Editing a nanobody against a GTP cyclohydrolase 1 type 2 homolog

The target is a GTP cyclohydrolase 1 type 2 homolog from Bacteroidales, possibly a single domain of it.

Target sequence: MKIKQIVSALERFAPLPLQDGFDNAGLQIGLTEAEATGALLCLDVTEAVLDEAIALGYNLVISHHPLIFKGYKSITGKDYVERCILKAIKNDIVIYSAHTNLDNAYGGVNYKIAEKIGLKNLQVLEPKENSLQDDLTQAGAGMVGELDEPETELEFLKRIKKTFEVGCVRHNRLTGREIQKVSLCGGAGAFLLPQAIRAGADVFITGEIKYHDYFGHEGDILMAEIGHYESEQYTKEIFYSIIRDLFPNFALQSSKINTNPIKYL

Starting nanobody, numbered sequentially along the chain: EVQLQESGGGLVQAGGSLRLSCAASGSTSGFFRSGWYRQAPGKQREVVAVIGLFDFKNYVDSVKGRFTISRDNAKNTVYLQMNSLKPEDTAVYYCNVIFFLGEHDSEWGKGTLVTVSS

Folding the sequences together gives this model.
């Protein structure tokens, strides 16, 4: 089986045109005409993840975050990206990333986050045009949905902390209302706060919220920052499910390495 | 090539129930999304319910709480359980499937008529 068959399946699920304008999703390194020996799934490509792929004999690494975000004038091992590029090439490892196209895809990252929280009646916060031809199969940024039963704000935040294995939940002042309509965006999704407010959400959850983004919303909506890695950690389950379903005998593994660069004291 | 066949339509009194089935045959690897659409006489086809890869279910507002979409992957079959039927639900119901792989992005069934009498 060729690597390009796996890449084509991922691109049908999360078409590259769905990515945000700043992004560099897609093939990062290598030639997709090569025969696939196995795929290792991760959030971020690191030297340790590449060493894991080498030890497994796998020649495909699929990440959520692109390894290469900017152009390089030389590749001489000066930073971790250049060292990963050299290691991948020297070991014939193809690197592919599904990034904001996967965030925006129907059934993508934000749908997975909503599933982990237990939301129903899902709608994206900011629709994008896609090849699907109906209002119920939405691609776009963010997500809003409803819990079956309302929860207190503290009950909800503690449950999210546990569900996403969050070291520290940062949040604004509690509103004093129960949580039932939940809005979210994995990763750095604070730009969707206006859409979450317009949707009438009780809470907005994302991976990163800047200090000044909290200002002016007291009493209007609960805002919670749960960590970039933590919010997206289940993205590997999307890759795993697509590839396992289509290629049931293919060698496939989620990386056992925790690549979260952030620690809590 | 995938072929879709709907069944389970018919005549039913208001307040009644029907269960539609959509069976897929042929090469059936990788259903990304399955859905039910309907077209009443003189109206545009509208989406009724969808079920995604991870069983995400969405419904048009007019059927929420009355209709349930479900899937049996072992049988390559999608179902629409239609309860508390109203005359407004009268339409030809179509199954649609979107694939990960294959020559086509999607396939449609031929339709099954549902008539709800007062």
């Amino acid at each position: 089986m060729k690597i390009k068959q796996i890449v084509s399946a991922l691109e049908r699920f999360a078409p590259l045109p769905l990515q945000d304008g700043f992004d560099n999703a897609g093939l990062q390194i290598g030639l997709t005409e090569a025969e696939a020996t196995g795929a290792l799934l991760c959030l971020d490509v690191t030297e340790a993840v590449l060493d894991e792929a080498i030890a497994l004999g796998y020649n495909l690494v699929i990440s959520h975050h692109p390894l290469i975000f900017k152009g390089y004038k030389s590749i001489t091992g000066k930073d971790y990206v250049e060292r990963c590029i050299l290691k991948a090439i020297k070991n014939d490892i193809v690197i592919y990333s599904a990034h904001t196209n996967l965030d925006n895809a129907y059934g993508g990252v934000n749908y997975k986050i909503a599933e982990k929280i237990g939301l129903k009646n899902l709608q994206v916060l900011e629709p994008k045009e896609n090849s699907l031809q109906d209002d119920l199969t939405q691609a776009g940024a963010g997500m809003v949905g409803e819990l079956d039963e309302p929860e207190t704000e503290l009950e909800f935040l503690k449950r999210i902390k546990k569900t996403f294995e969050v070291g520290c939940v940062r949040h604004n002042r509690l509103t004093g209302r129960e949580i039932q309509k939940v809005s979210l965006c994995g990763g750095a999704g604070a730009f969707l706060l206006p859409q979450a407010i317009r949707a009438g959400a009780d809470v907005f959850i994302t991976g990163e919220i800047k200090y000044h983004d909290y200002f002016g919303h007291e009493g209007d909506i609960l805002m919670a920052e749960i960590g970039h890695y933590e919010s997206e950690q289940y993205t590997k389950e999307i890759f795993y499910s697509i590839i396992r379903d289509l290629f049931p005998n293919f060698a496939l593994q989620s990386s056992k390495i925790n690549t979260n660069p952030i620690k809590y004291l | 090539e995938v072929q879709l066949q709907e069944s389970g339509g018919g005549l039913v009194q208001a307040g009644g129930s029907l269960r539609l089935s959509c069976a897929a045959s042929g090469s059936t690897s990788g259903f990304f999304r399955s859905g039910w659409y309907r077209q009443a006489p003189g109206k545009q086809r509208e989406v009724v319910a969808v079920i995604g890869l991870f069983d995400f279910k969405n419904y048009v507002d007019s059927v929420k709480g009355r209709f349930t979409i479900s899937r049996d992957n072992a049988k390559n079959t999608v179902y629409l359980q239609m309860n508390s039927l109203k005359p407004e639900d009268t339409a030809v119901y179509y199954c649609n499937v979107i694939f990960f792989l294959g020559e086509h992005d999607s396939e449609w069934g031929k339709g099954t008529l549902v008539t709800v009498s007062s």

All structures and binding outcomes here are computed predictions, and none has been measured in an experiment.

The first mutant is F100L, in the nanobody's CDR3, and we'd expect it to bind more strongly than the starting design. F100 lies against target F13, I242 and L246 and makes a backbone hydrogen bond to R12. Leucine keeps F13 and L246 and gives up the rest. Since the edit stands alone, the gain belongs to it, and the likely reading is that this hydrophobic patch fits a compact aliphatic side chain better than a ring. This mutant becomes the current lead.

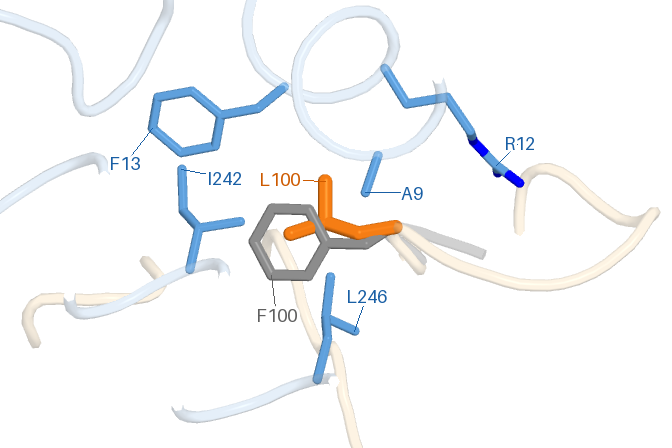
F100L beside target R12, F13, I242 and L246, with the old side chain in gray, the new one in orange and target residues in blue. Each close-up shows one of several predicted models, with close polar atoms joined by dashes; the description keeps to bonds found in a majority of the models.

With F32L in CDR1 and G52F in CDR2, the predicted association with the target seems to improve. L32 lets go of target Y106 and L132, keeps F13 and picks up R12. Where G52 only grazed the target's Y106, the new phenylalanine rests against F13, Y106 and G107. Binder L53 also reaches target I242, while binder R33 loses its contacts, including a salt bridge to D134. Filling the space beside the target's aromatic rings plausibly outweighs that loss, though the two edits cannot be separated. Both are carried forward.

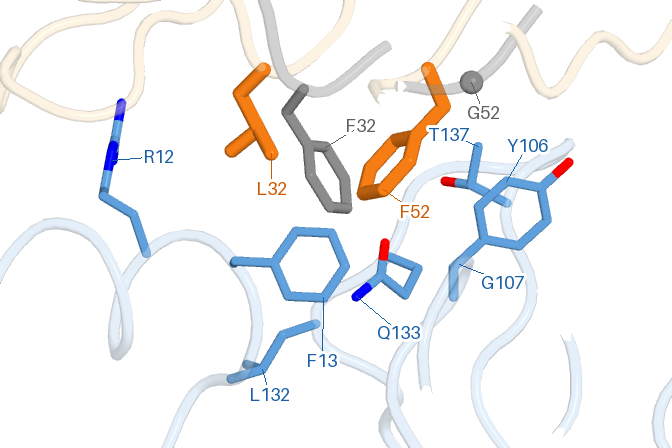
F32L and G52F near target R12, F13, Y106, G107 and L132.

Here's what S34L, F56W, Y59S and G102P together do in the model: they raise affinity. In CDR2, W56 keeps target Y106 and Y111, leaves G107 and extends to E115 and L122, as a broader ring can. In CDR3, P102 settles against target S8 and may stiffen the loop. Binder positions 34 and 59 have little or no contact either way. Elsewhere, the backbone of binder G30 gains a hydrogen bond to target D245, and the R33 salt bridge returns. No single edit can take the credit, and all four enter the current lead.

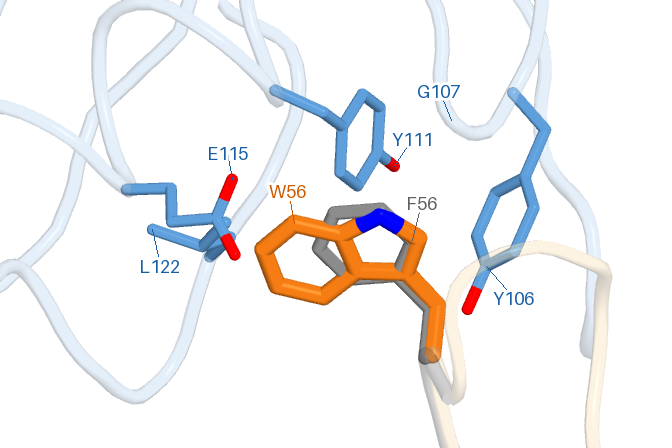
F56W among target Y106, G107, Y111, E115 and L122.

Per the model, combining G30L in CDR1 with F99Y, L100V and L101K in CDR3 probably lowers affinity a great deal. L101 lies against target Q5 and L246, whereas lysine finds no lasting partner, perhaps because its charge prefers water. The shorter V100 no longer reaches target F13. L30 touches target D245 and L246 but lacks the glycine's backbone hydrogen bond, and Y99 simply preserves a backbone bond to R12. Thinner hydrophobic cover and the lost bond are both plausible causes. The current lead stays.

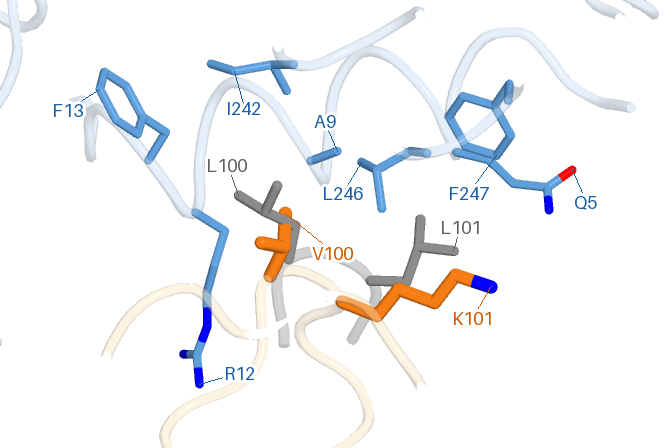
L100V and L101K near target Q5, A9, F13 and L246.

The mutant carrying G30E, S59G, P102T and D105W behaves in the prediction as a severely compromised binder. W105 in CDR3 leans on target R12 and L132, but at the price of the aspartate's salt bridge to R12. T102 loses the proline's contact with target S8. E30 touches target L246, forfeits the bond to D245 and brings a negative charge near that acidic residue. Binder position 59 remains marginal. The added bulk apparently cannot make up for these losses, and nothing is kept.

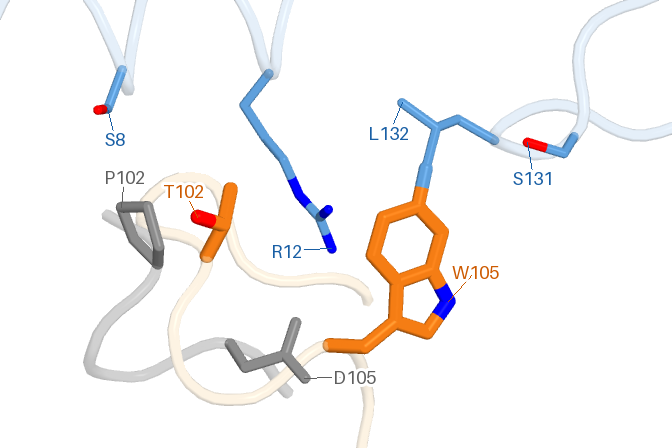
D105W and P102T beside target S8, R12 and L132.

For the mutant with S29G, R33K, I98Y and L100F, we'd expect weaker binding than the current lead's. K33 maintains the salt bridge to target D134. In CDR3, Y98 gains target R12 and L132, and F100 adds R12 and I242 to what leucine touched. Meanwhile G29 has no steady contact, and its neighbor G30 loses the bond to target D245. Touching more of the target is evidently not enough, which agrees with the earlier preference for leucine at binder position 100. The edits are dropped.

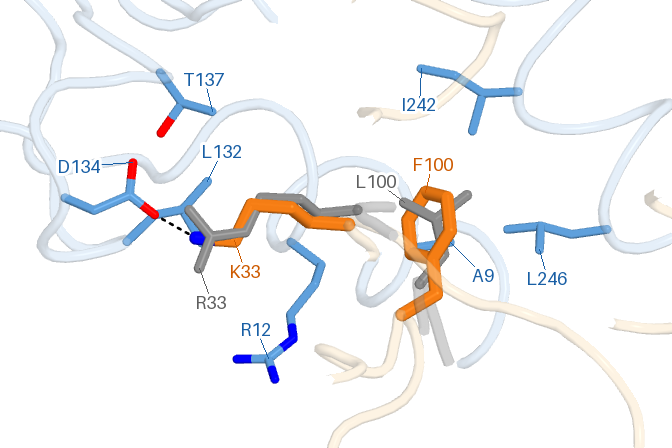
L100F and R33K with target A9, R12, D134, I242 and L246.

With V50Y, F52H, L53A and N58R, all in CDR2, the modelled association seems to deteriorate. Y50 adds target Y106 to its contact with L136. R58 trades a hydrogen bond to the target's L136 backbone for bonds to Y106 and Q138. H52 keeps target F13 and Y106 but loses T137, and A53 is too short for I242. A smaller, more polar ring at position 52 may suit this aromatic surface less well, although any of the edits could contribute. The current lead is unchanged.

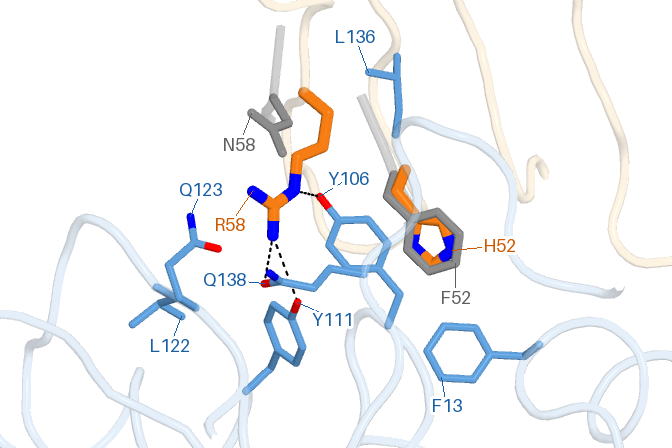
N58R and F52H near target F13, Y106, L136 and Q138.

Here's the predicted effect of another CDR2 set, F52D, F54L, W56Y and K57T: it lowers affinity. D52 retains only target Y106, leaving F13 and T137. F54 sits against target F13, I238, S241 and I242, but L54 here only skims that surface. Y56 hydrogen-bonds to target E115 and the Y111 backbone while losing Y106 and L122, and position 57 stays peripheral. The new polar bonds seem a poor exchange for hydrophobic contact along the loop. This set is discarded.

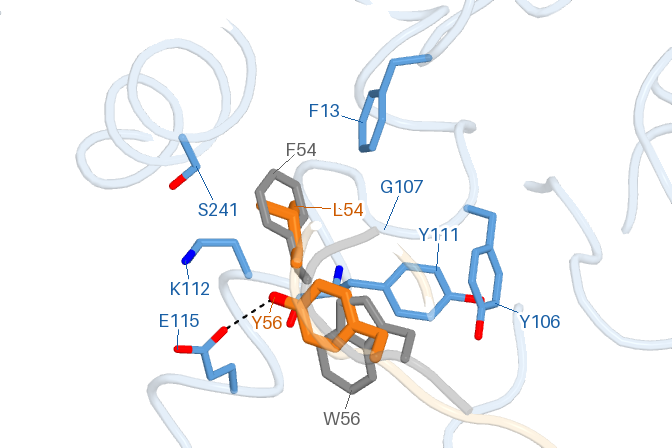
W56Y and F54L with target F13, Y106, Y111, E115 and S241.

Per the model, the combination of L53A, F54L, K57T and S106P probably boosts affinity. This time L54 holds the same target residues as phenylalanine did: F13, I238, S241 and I242. A53 keeps F13 but not I242, and binder W56 gains target G107. The nanobody's T57 and P106 contribute little or nothing directly, so the contacts do not clearly explain the gain. All three CDR2 edits appeared earlier in mutants that fared worse, which suggests that context matters, perhaps the presence of F52 and W56. This mutant becomes the current lead.

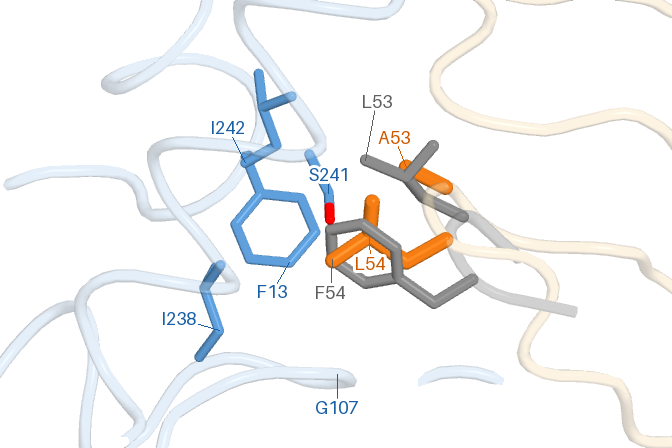
F54L and L53A against target F13, I238, S241 and I242.

The mutant with S29N, L32A, L54D and E103S behaves as a much poorer binder in the model, which cannot place it on the target with confidence. Only the old contacts can be read. Binder L32 covers target R12 and F13, L54 occupies the largely nonpolar patch around I238 and I242, and S29 and E103 are at the fringe. Shortening one leucine and replacing the other with a charge would be expected to undermine the contact around target F13. None of these edits is retained.

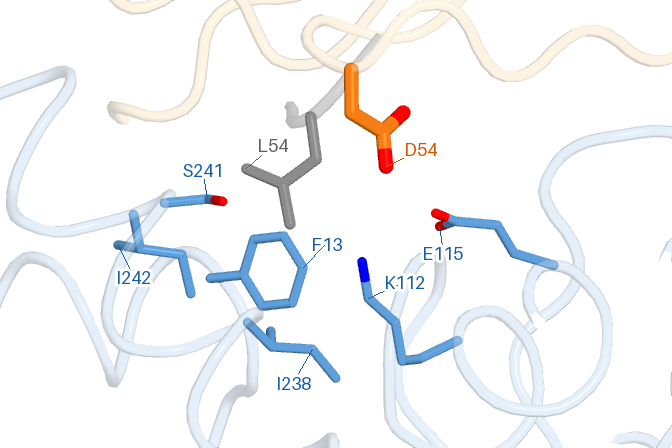
L54D with target F13, E115, I238, S241 and I242.

For S29Q paired with L100Y, we'd expect binding weaker than the current lead's. Q29 in CDR1 hydrogen-bonds to the backbone of target D245, but binder G30 loses its own bond to that residue. Y100 adds target I242, while its neighbor L101 comes away from Q5 and F247. Binder D105 gains a salt bridge to R12, without rescuing the mutant. A ring at position 100 again accompanies a worse result than leucine, possibly by shifting the CDR3 tip. The current lead stands.

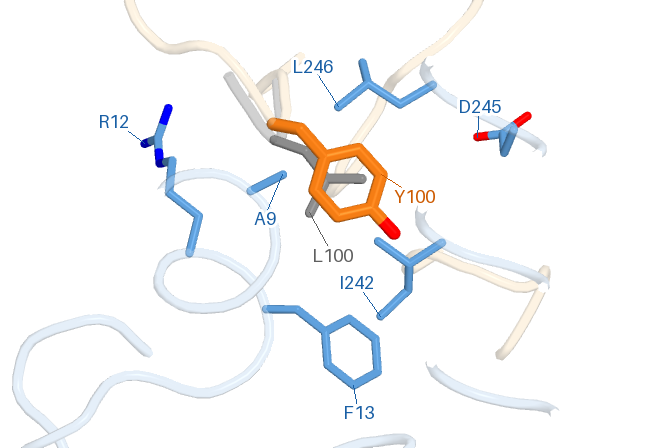
L100Y among target A9, F13, I242 and L246.

With F31H and L54I, the predicted association seems to deteriorate sharply. I54 leaves target F13, I238, S241 and I242 and touches only G107, and binder F52 and A53 lose F13 too. Isoleucine is about as hydrophobic as leucine, but branches closer to the backbone, which may keep CDR2 from seating. Position 31 in CDR1 only brushes target D245 before and after, yet an effect on loop shape cannot be excluded. Neither edit is kept.

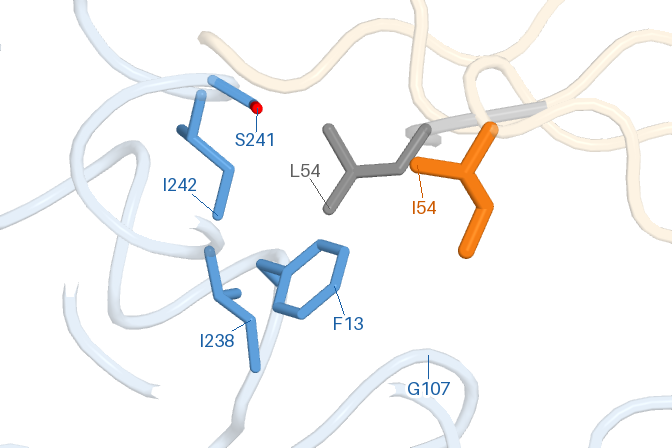
L54I near target F13, G107, I238, S241 and I242.

Here's what N58S alone is predicted to do: it leaves affinity about unchanged. Serine, like asparagine, touches target L136 and hydrogen-bonds to its backbone, so either small polar residue seems adequate at this CDR2 position. Binder L32 slips off target F13 without an evident cost. The current lead keeps N58.

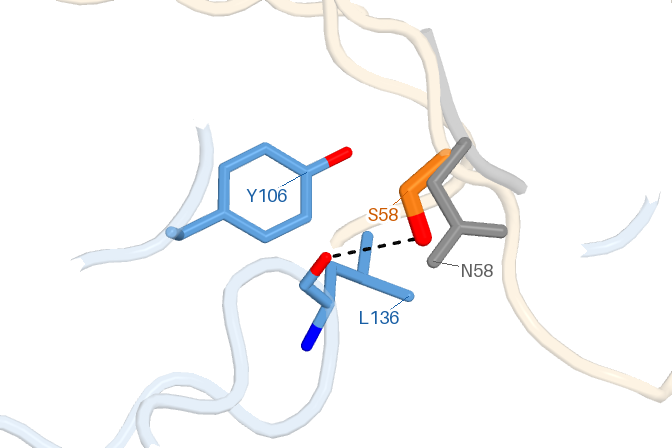
N58S beside target Y106 and L136.

Per the model, G30S, R33Y, F52L and L54F together probably reduce affinity greatly. In CDR1, S30 touches target L246 but loses the bond to D245, and Y33 cannot form arginine's salt bridge to D134. In CDR2, L52 keeps only target Y106, F54 misses I242, and the unedited W56 comes away from Y106 and G107. The damage spans both loops and cannot be assigned to one edit. The current lead is retained.

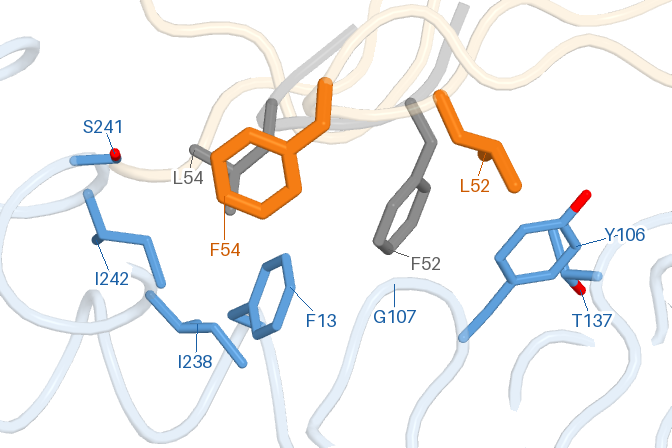
L54F and F52L with target F13, Y106, T137, I238 and I242.

The mutant with F31E and E103R behaves as a far weaker binder in the prediction, with no reliable placement on the target. In the current lead, F31 only grazes target D245 and E103 only grazes Q5, so direct contacts do not explain the result. F31 may support the shape of CDR1, or the new charges may be repelled by the target's D245 and R12. Both edits are set aside.

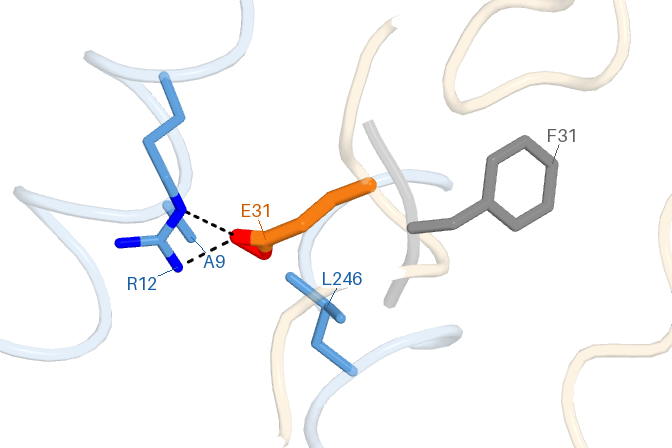
F31E near target A9, R12 and L246.

The best design overall is the ninth mutant, with a confidently modelled interface and predicted binding far better than the start's. It carries F32L, S34L, G52F, L53A, F54L, F56W, K57T, Y59S, F100L, G102P and S106P.

Final sequence: EVQLQESGGGLVQAGGSLRLSCAASGSTSGFLRLGWYRQAPGKQREVVAVIFALDWTNSVDSVKGRFTISRDNAKNTVYLQMNSLKPEDTAVYYCNVIFLLPEHDPEWGKGTLVTVSS

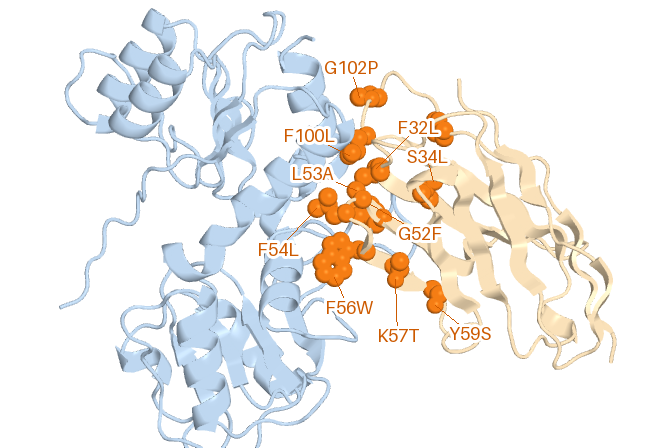
The final complex, with the target in pale blue, the nanobody in pale orange and side chains that differ from the start as orange spheres.

For this target, the predictions favor well-fitted hydrophobic side chains from all three loops around its F13. In CDR2, that means phenylalanine at 52 against target F13 and Y106, leucine at 54 against I238 and I242, and tryptophan at 56 across Y111 and L122, with alanine sufficient at 53. In CDR3, they favor leucines at 100 and 101 over target L246, followed by proline near S8. CDR1 supplies leucine at 32, glycine at 30 for the backbone bond to target D245, and a positive residue at 33 facing D134. Binder V47, V50 and V60 cover target L136, beside a small polar residue at 58.

The predictions disfavor rings at binder position 100, charges at 52, 54 or 101, isoleucine at 54, and replacing G30 or F31. Only F100L and N58S are tested alone, so the other preferences are inferences from grouped edits. Throughout, extra contacts or hydrogen bonds are a poor guide to predicted affinity when they come at the expense of the existing fit.